Researcher: The target is a BolA family transcriptional regulator from Bdellovibrionales.

Target sequence: MTIRESLQDKLTRHFAPVHLEIENESHMHATGPRAETHFRLVLVSPAFEGVGRVDRQRRVMALFDEERARGLHALTLRVLTPAEWEAVKDDFEMVSPACRGGSKHDKRK

Starting nanobody, numbered sequentially along the chain: QLQLVESGGGLVQAGGSMRLSCAASRNIANSLTGWHRQAPGKQRELVAKISDGGTNYADSVKGRFTISRDNTKNTVYLQMNSLKVEDTAVYYCAAKDHIYDLTYWGQGTQVTVSS

Co-folded model of the target and the binder:
């Protein structure tokens, strides 16, 4: 089982995501052509409702001791609730916080 | 970083067909991807988009244009049929990086529809 397959299996079993993106980006870090050292993850699950950003990352990162022992070096991670995902998933527009100060899109919570 | 390379644009007679391609430098299977266009003197507008939730089209192109993707090639396509002079524009491929909420754009490819 590859590290990618192990990540997908554990994330699916643990969080039952409504959306999951897993991409090997090891090539950007001068690692061999088949390296599995660096990954990008987008994880969307109702399991994170009411959970703060730091605790979301802690819960996800806690799953991967075996993969780290096998050479997983880094995860670039974004963890969202379904509601947060629905707000951004189908919108190409980017809004700078400086341009949108105090707007209805501002995350004040 | 995500790179997008467009191809397939050019000159076509009204009523004709053309297929645009956009090759992505990494996996886009689970990403929001799409096509926008900008005609001279106009703002860039969404033409078509595709995500895991399906496809969506601007009203002006419904029934004439079809977006699709081939995830084994990391490529998204725009099939344009029954082209009109009003479809003349630079067509841009776009893909959203959901890690950072950033939209990446291709260089654009010119489509010119002559009557």
């Amino acid at each position: 089982m590859t590290i990618r397959e192990s990540l997908q299996d554990k994330l699916t079993r643990h969080f039952a995501p409504v959306h999951l993106e897993i991409e090997n980006e090891s090539h950007m870090h001068a690692t061999g052509p088949r390296a599995e050292t660096h990954f990008r993850l987008v994880l969307v699950s109702p399991a994170f409702e009411g959970v703060g950003r730091v605790d979301r990352q802690r819960r996800v990162m806690a799953l991967f001791d075996e993969e780290r022992a096998r050479g997983l070096h880094a995860l670039t991670l974004r963890v969202l609730t379904p509601a947060e995902w629905e707000a951004v998933k189908d919108d190409f527009e980017m809004v700078s916080p400086a341009c949108r100060g105090g707007s209805k899109h501002d995350k004040r919570k | 970083q995500l790179q997008l390379v467009e191809s397939g644009g050019g000159l076509v007679q009204a009523g004709g067909s053309m297929r645009l391609s956009c090759a992505a430098s990494r996996n886009i299977a689970n990403s929001l991807t799409g096509w926008h266009r900008q005609a001279p003197g106009k703002q860039r507008e969404l033409v078509a988009k595709i995500s895991d939730g399906g496809t969506n089209y601007a009203d002006s192109v419904k029934g004439r244009f079809t977006i699709s993707r081939d995830n084994t090639k990391n490529t998204v396509y725009l099939q344009m049929n029954s082209l009109k002079v009003e479809d003349t524009a630079v067509y841009y491929c776009a893909a959203k990086d959901h890690i950072y909420d950033l939209t990446y754009w291709g260089q654009g490819t010119q489509v010119t529809v002559s009557s």

Modeller: Every structure and effect on binding here is a computational prediction, not a measurement.

Researcher: How would H98I+I99V change the nanobody's interaction with the target?

Modeller: It likely wouldn't change predicted binding, so the starting design remains the current lead. In CDR3, Ile98 trades histidine's hydrogen bonds to target Glu21 and Lys89 for packing against Val42 and Val88. The shorter binder Val99 loses target Val42 and Leu77. The pose shifts, and gains may offset losses.

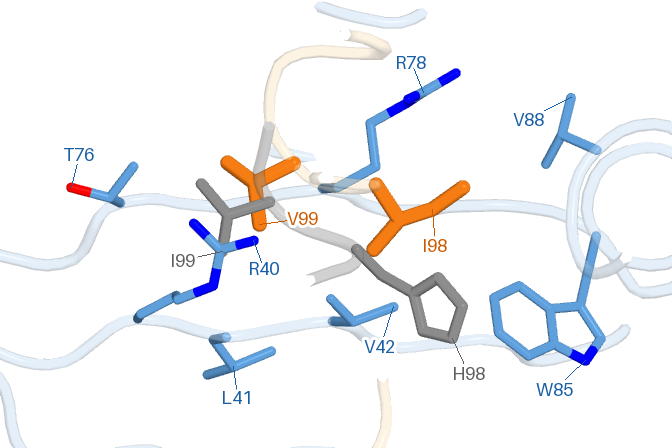
H98I+I99V near target Val42 and Trp85, with old side chains gray, new ones orange and target residues blue. The close-ups each come from a single predicted structure, whose polar contacts are dashed; the description keeps to bonds found in a majority of the models.

Researcher: Does G34N+D101T disrupt association with the target?

Modeller: Yes, predicted association is severely disrupted, and no reliable pose emerges. Binder Thr101 cannot keep aspartate's salt bridge to target Arg78, while Asn34 adds bulk where a CDR1 glycine grazes target Phe92. Either could be responsible.

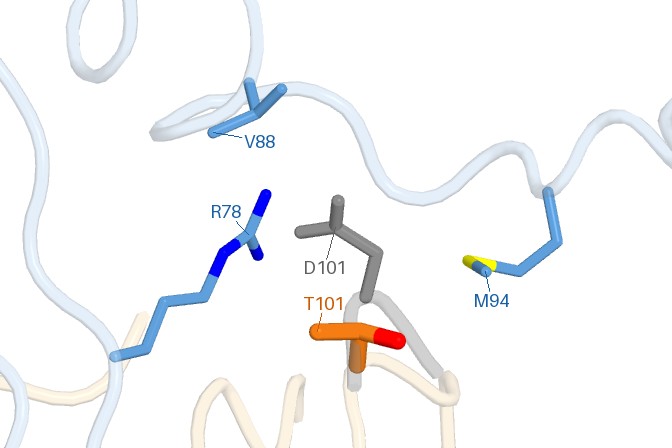
D101T overlaid on the earlier pose, near target Arg78.

Researcher: Does R26E+A95I sacrifice binding strength?

Modeller: Yes, much of the predicted strength goes, leaving the placement uncertain. In the current lead, CDR1 Arg26 forms a salt bridge with target Glu23, which a glutamate might repel. Binder Ile95 also enlarges a small residue at the edge of target Phe92.

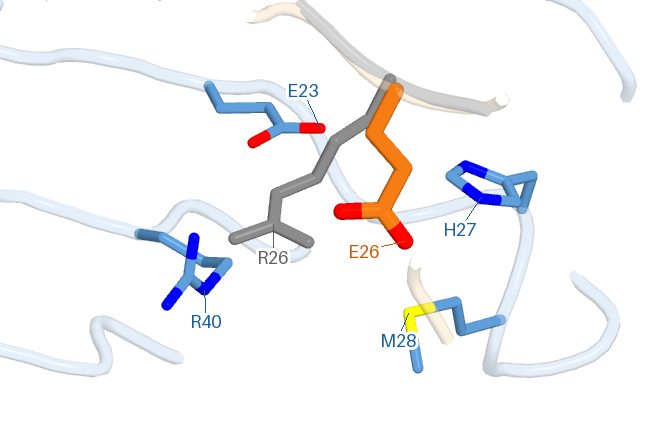
R26E overlaid on the earlier pose, near target Glu23 and Arg40.

Researcher: Should I prioritize L102F+T103W when choosing binders to make?

Modeller: No, predicted binding falls sharply, with no dependable pose. Binder Thr103 rests against target Phe92, where tryptophan may be too large. Binder Leu102 has no steady target contact, so the contacts say little about replacing it.

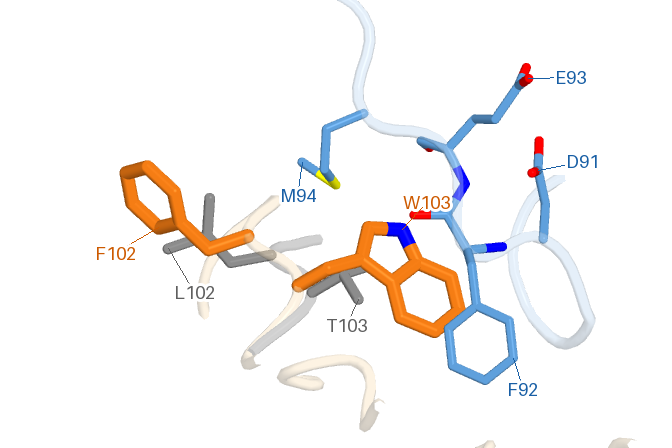
L102F+T103W overlaid on the earlier pose, near target Phe92 and Glu93.

Researcher: How would N30F+S51R+K96R+I99V change the interaction?

Modeller: Predicted binding stays about the same, so none is kept. In CDR2, Arg51 replaces serine's hydrogen bond to target Asp90 with a salt bridge. Binder Phe30 keeps the contact with target Glu21, Arg96 bonds to the target backbone at Asp91 and Glu93 instead of Val88 and Asp91, and Val99 packs less widely. The pose shifts and binder His98 loses its bond to target Glu21, perhaps cancelling any gain.

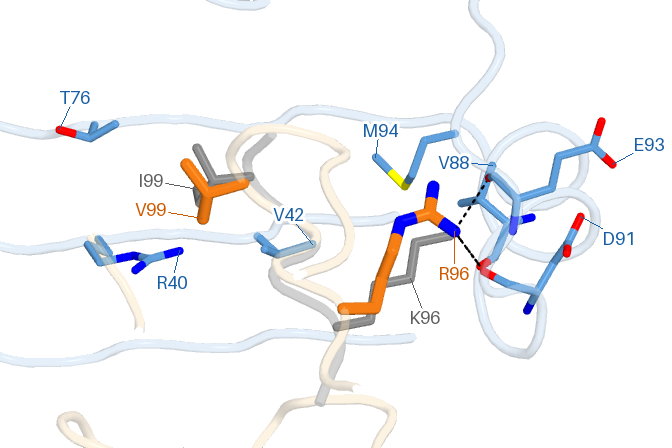
I99V and K96R near target Arg40, Thr76, Asp91 and Glu93.

Researcher: Does R26E+L102D disrupt association?

Modeller: Yes, modelled association weakens and the pose becomes uncertain. Reversing binder Arg26's charge again removes its partnership with target Glu23. Both mutants carrying R26E fare worse, which suggests an acid is unwelcome there, but neither isolates it.

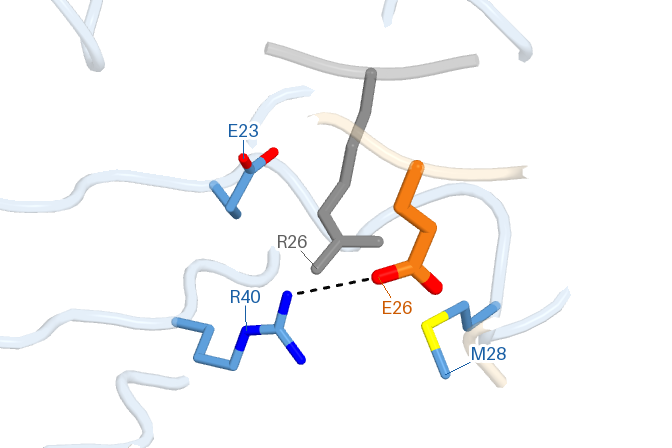
R26E near target Glu23, Met28 and Arg40.

Researcher: Does T33N+S51D+H98K+L102E sacrifice strength?

Modeller: Yes, the predicted loss is large, with no convincing placement. Binder Asp51 would put an acid beside target Asp90, where serine makes a hydrogen bond. Binder Lys98 would replace a ring lying against target Trp85 with a positive charge near Arg78 and Lys89. Repulsion is plausible at both sites, while the other replaced residues have little target contact.

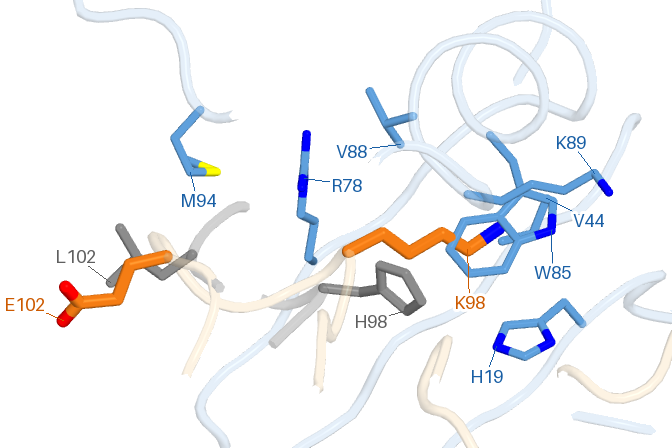
H98K and L102E overlaid on the earlier pose, near target Arg78, Trp85 and Lys89.

Researcher: Should I prioritize L32I+Y100P?

Modeller: No, expected binding drops steeply and the pose is unresolved. CDR1 Leu32 lies against target Asp90, Asp91 and Phe92, and isoleucine's earlier branch may fit that loop poorly. Binder Tyr100 only brushes the target, but proline could distort the CDR3 backbone.

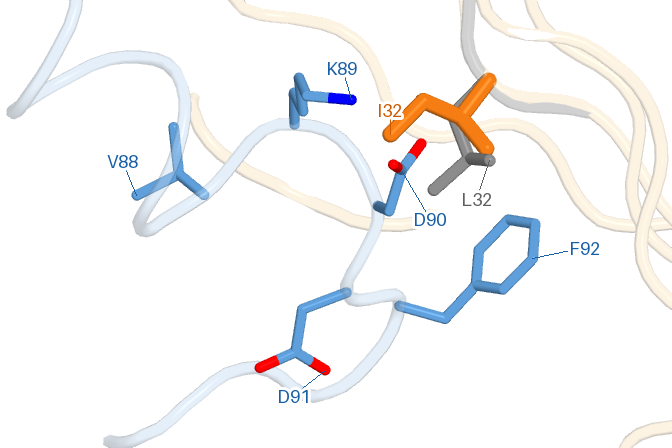
L32I overlaid on the earlier pose, near target Asp90, Asp91 and Phe92.

Researcher: What would R26H+N30K+L32Y+Y100V do to the interaction?

Modeller: It is predicted to weaken it greatly, leaving no trustworthy pose. Binder Arg26's salt bridge to target Glu23 is removed, and binder Tyr32 may crowd the target loop that leucine fits. Their effects cannot be separated from the other substitutions.

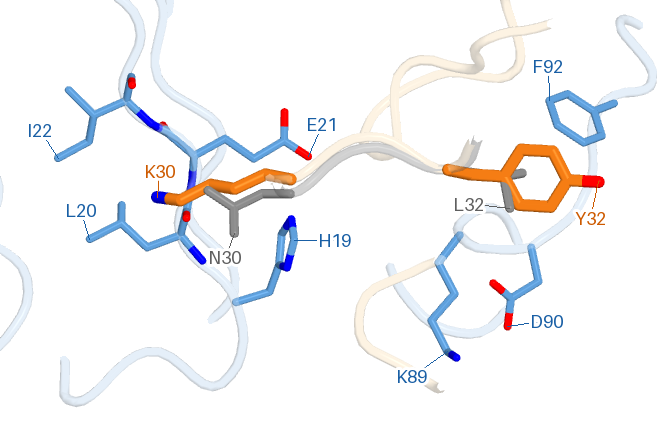
L32Y and N30K overlaid on the earlier pose, near target Glu21, Asp90 and Phe92.

Researcher: Does S51Y+I99D disrupt association?

Modeller: Yes, severely in the prediction, with no settled placement. Binder Ile99 covers target Arg40, Val42, Thr76 and Leu77, and burying aspartate against those strands is probably costly despite the nearby arginine. Binder Tyr51 also puts a large ring where serine bonds to target Asp90.

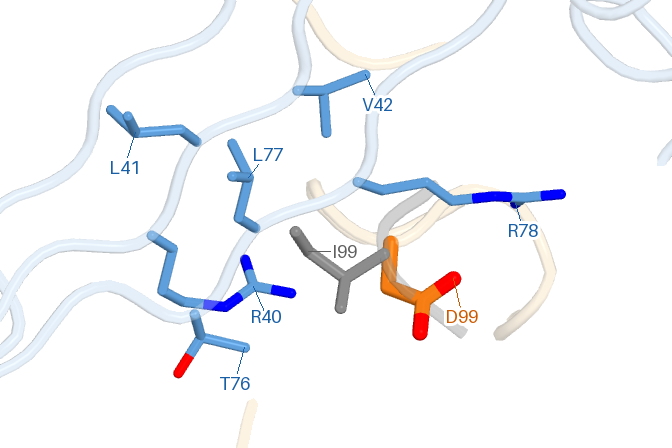
I99D overlaid on the earlier pose, near target Arg40, Val42 and Leu77.

Researcher: Does S51R+H98I sacrifice strength?

Modeller: No, predicted strength improves, and this becomes the current lead. Binder Arg51 replaces a hydrogen bond with a salt bridge to target Asp90 and lies along Lys89 despite their like charges. Binder Ile98 gives up histidine's bonds to target Glu21 and Lys89, but fits against hydrophobic Val42, Trp85 and Val88 and keeps its backbone bond to Arg78. As the pose shifts, binder Lys49 meets target Phe92. Both substitutions also appear in the earlier neutral mutants, so context seems to matter.

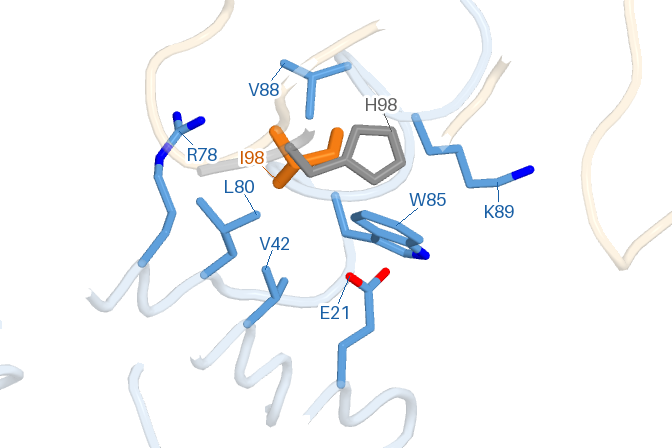
H98I near target Val42, Arg78, Trp85 and Val88.

Researcher: Should I prioritize adding N27S+G34S?

Modeller: No, computed binding falls far below the current lead, without a reliable pose. Binder Asn27 touches target Glu23, which serine may not reach. Binder Gly34 again gains a side chain near target Phe92, where space may be tight.

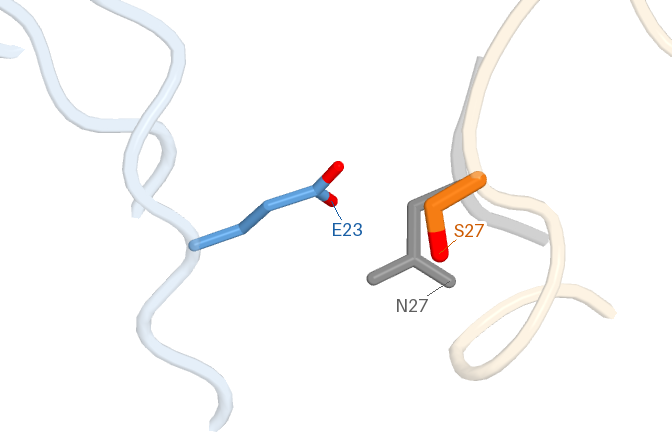
N27S overlaid on the earlier pose, near target Glu23.

Researcher: How would N27E+L32F+A94V+T103S change the interaction?

Modeller: It would greatly weaken predicted binding and leave the placement unclear. Binder Leu32, Ala94 and Thr103 all surround target Phe92, so reshaping them together may spoil its pocket. Binder Glu27 would also bring an acid toward target Glu23.

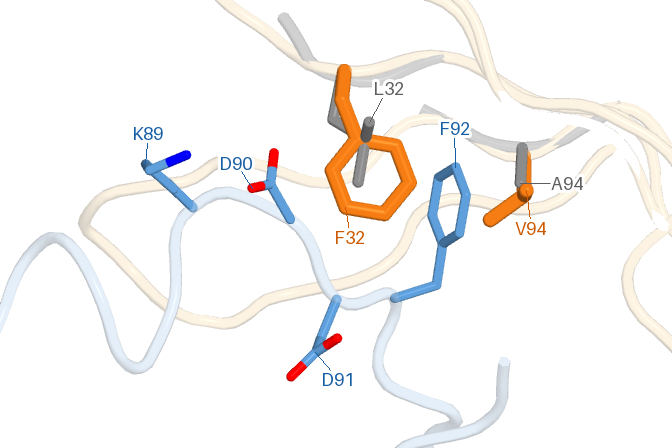
L32F and A94V overlaid on the earlier pose, near target Asp90 and Phe92.

Researcher: Does N30D+I99L disrupt association?

Modeller: No, predicted association is essentially unaffected, and the current lead stays. Binder Asp30 touches target Glu21 as asparagine does. Binder Leu99 covers the same target strand residues as isoleucine, suggesting tolerance for different aliphatic shapes.

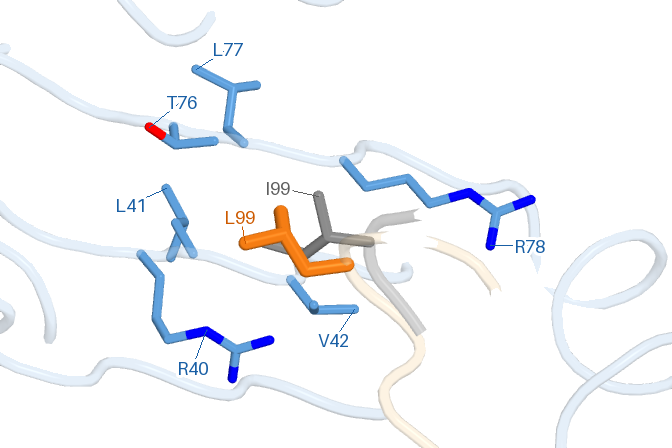
I99L near target Arg40, Val42, Thr76 and Leu77.

Researcher: Does G34V+K96W sacrifice strength?

Modeller: Yes, predicted strength drops heavily, and no pose is dependable. Binder Lys96 bonds to the target backbone at Val88 and Asp91 and forms a salt bridge with Glu93, a network tryptophan cannot reproduce. Binder Val34 may also crowd target Phe92.

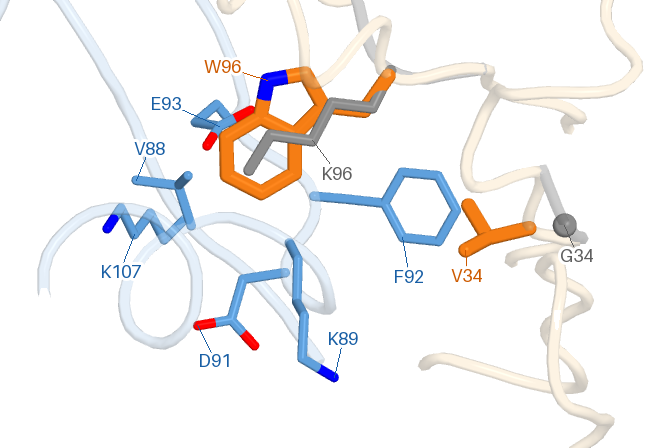
G34V+K96W overlaid on the earlier pose, near target Val88, Asp91, Phe92 and Glu93.

Researcher: Should I prioritize N30F+D101E?

Modeller: Yes, predicted binding rises, making this the current lead. In the preceding lead, binder Asp101 no longer pairs with target Arg78. The longer glutamate restores that salt bridge and touches target Val88, though it remains near acidic Glu93. Binder Phe30 lies against target Glu21, as asparagine does. Glutamate's reach is a plausible explanation, but the ring may contribute too.

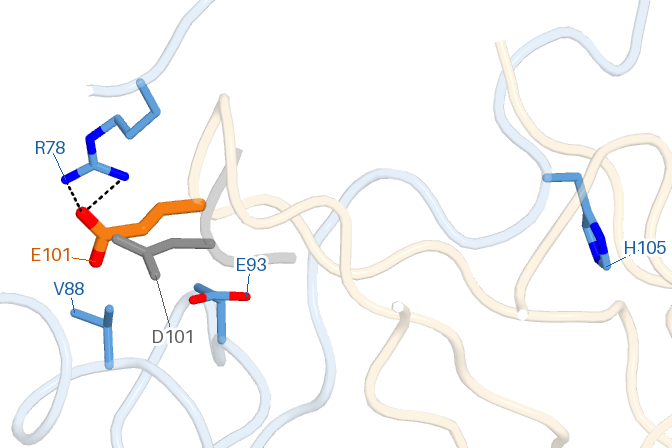
D101E near target Arg78, Val88 and Glu93.

Researcher: How would S31Y+K96R+I99V+Y100R change the interaction?

Modeller: It is predicted to strengthen it, and all four pass into the current lead. Binder Arg100 forms a salt bridge with target Glu25, despite nearby Arg40, where tyrosine only skims the surface. Binder Arg96 exchanges lysine's polar contacts for packing against target Phe92. On the binder, Val99 covers less of the target strands and Tyr31 makes only glancing contact. The pose shifts, costing binder Glu101 its salt bridge to target Arg78. The new charge pair may outweigh these losses, but no substitution is isolated.

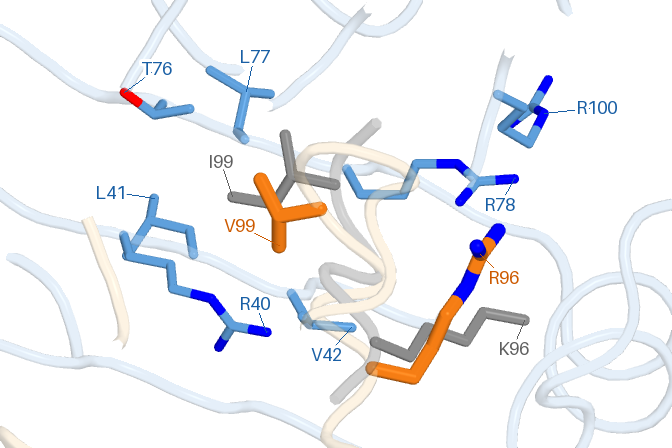
I99V and K96R, with target Arg40, Val42, Thr76 and Leu77.

Researcher: Does I98H+R100Y disrupt association?

Modeller: Yes, restoring these starting residues greatly weakens predicted association. Binder Tyr100 touches target Thr76 but loses the Glu25 salt bridge. Binder His98 bonds to the target backbone at Val88 and Lys89, while the bond to Arg78 disappears. In the shifted pose, binder Glu101 regains its salt bridge to target Arg78, but binder Arg51 loses one to target Glu21, apparently a poor exchange overall.

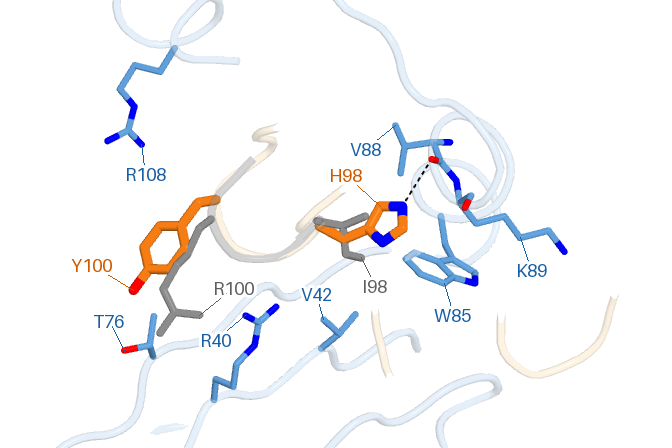
I98H+R100Y near target Thr76, Trp85, Val88 and Lys89.

Researcher: Does L32H+I98D sacrifice strength?

Modeller: Yes, a great deal of predicted strength is lost, along with any clear pose. Binder Leu32 sits against target Phe92, and binder Ile98 against target Trp85. Polar or charged replacements probably suit those aromatic surfaces poorly.

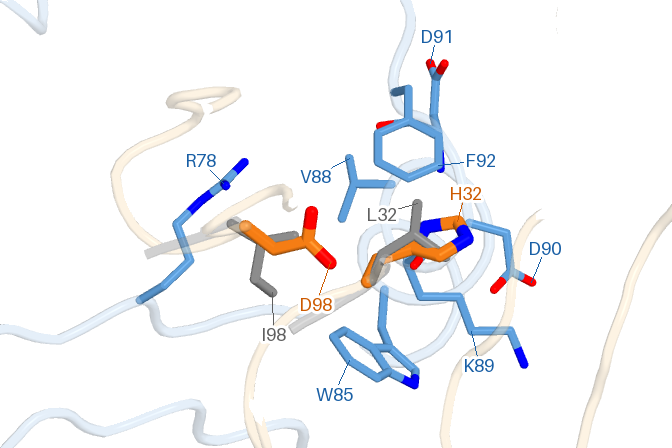
L32H+I98D overlaid on the earlier pose, near target Trp85 and Phe92.

Researcher: Which design comes out best overall?

Modeller: The one carrying N30F+S31Y+S51R+K96R+H98I+I99V+Y100R+D101E. It is predicted to bind far better than the start, with a confidently modelled interface.

Final sequence: QLQLVESGGGLVQAGGSMRLSCAASRNIAFYLTGWHRQAPGKQRELVAKIRDGGTNYADSVKGRFTISRDNTKNTVYLQMNSLKVEDTAVYYCAARDIVRELTYWGQGTQVTVSS

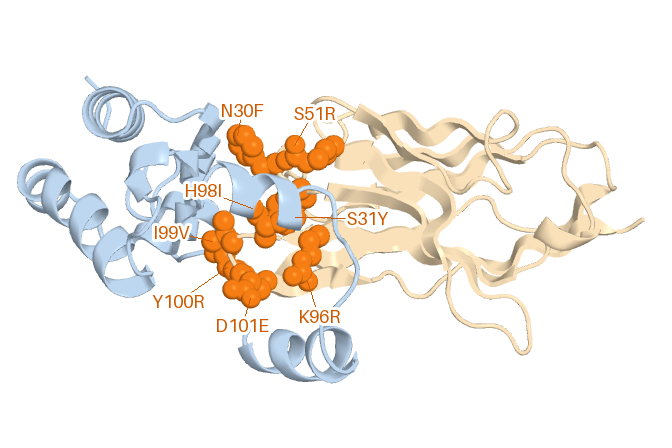
The final complex, with the target pale blue, the binder pale orange and side chains that differ from the start as orange spheres.

Researcher: What does this target want from a binder?

Modeller: The predictions favor a pocket around target Phe92, built from binder Leu32, Lys49, Ala94 and Arg96 with framework His36 and Leu46. They also favor aliphatic residues in CDR3: Ile98 against target Trp85, and valine, isoleucine or leucine at binder position 99 against the target strands.

Around that core, they favor complementary charges, pairing binder Arg51 with target Glu21, binder Asp97 with target Arg40, and binder Arg100 with target Glu25. Binder Glu101 lies against target Arg78, while binder position 30 accepts varied side chains.

They disfavor mutants that replace binder Leu32 or Thr103, enlarge Gly34, put a charge at 98 or an acid at 99, or bring acids to 26, 27 or 51. Because substitutions always come in combination, these preferences remain inferences.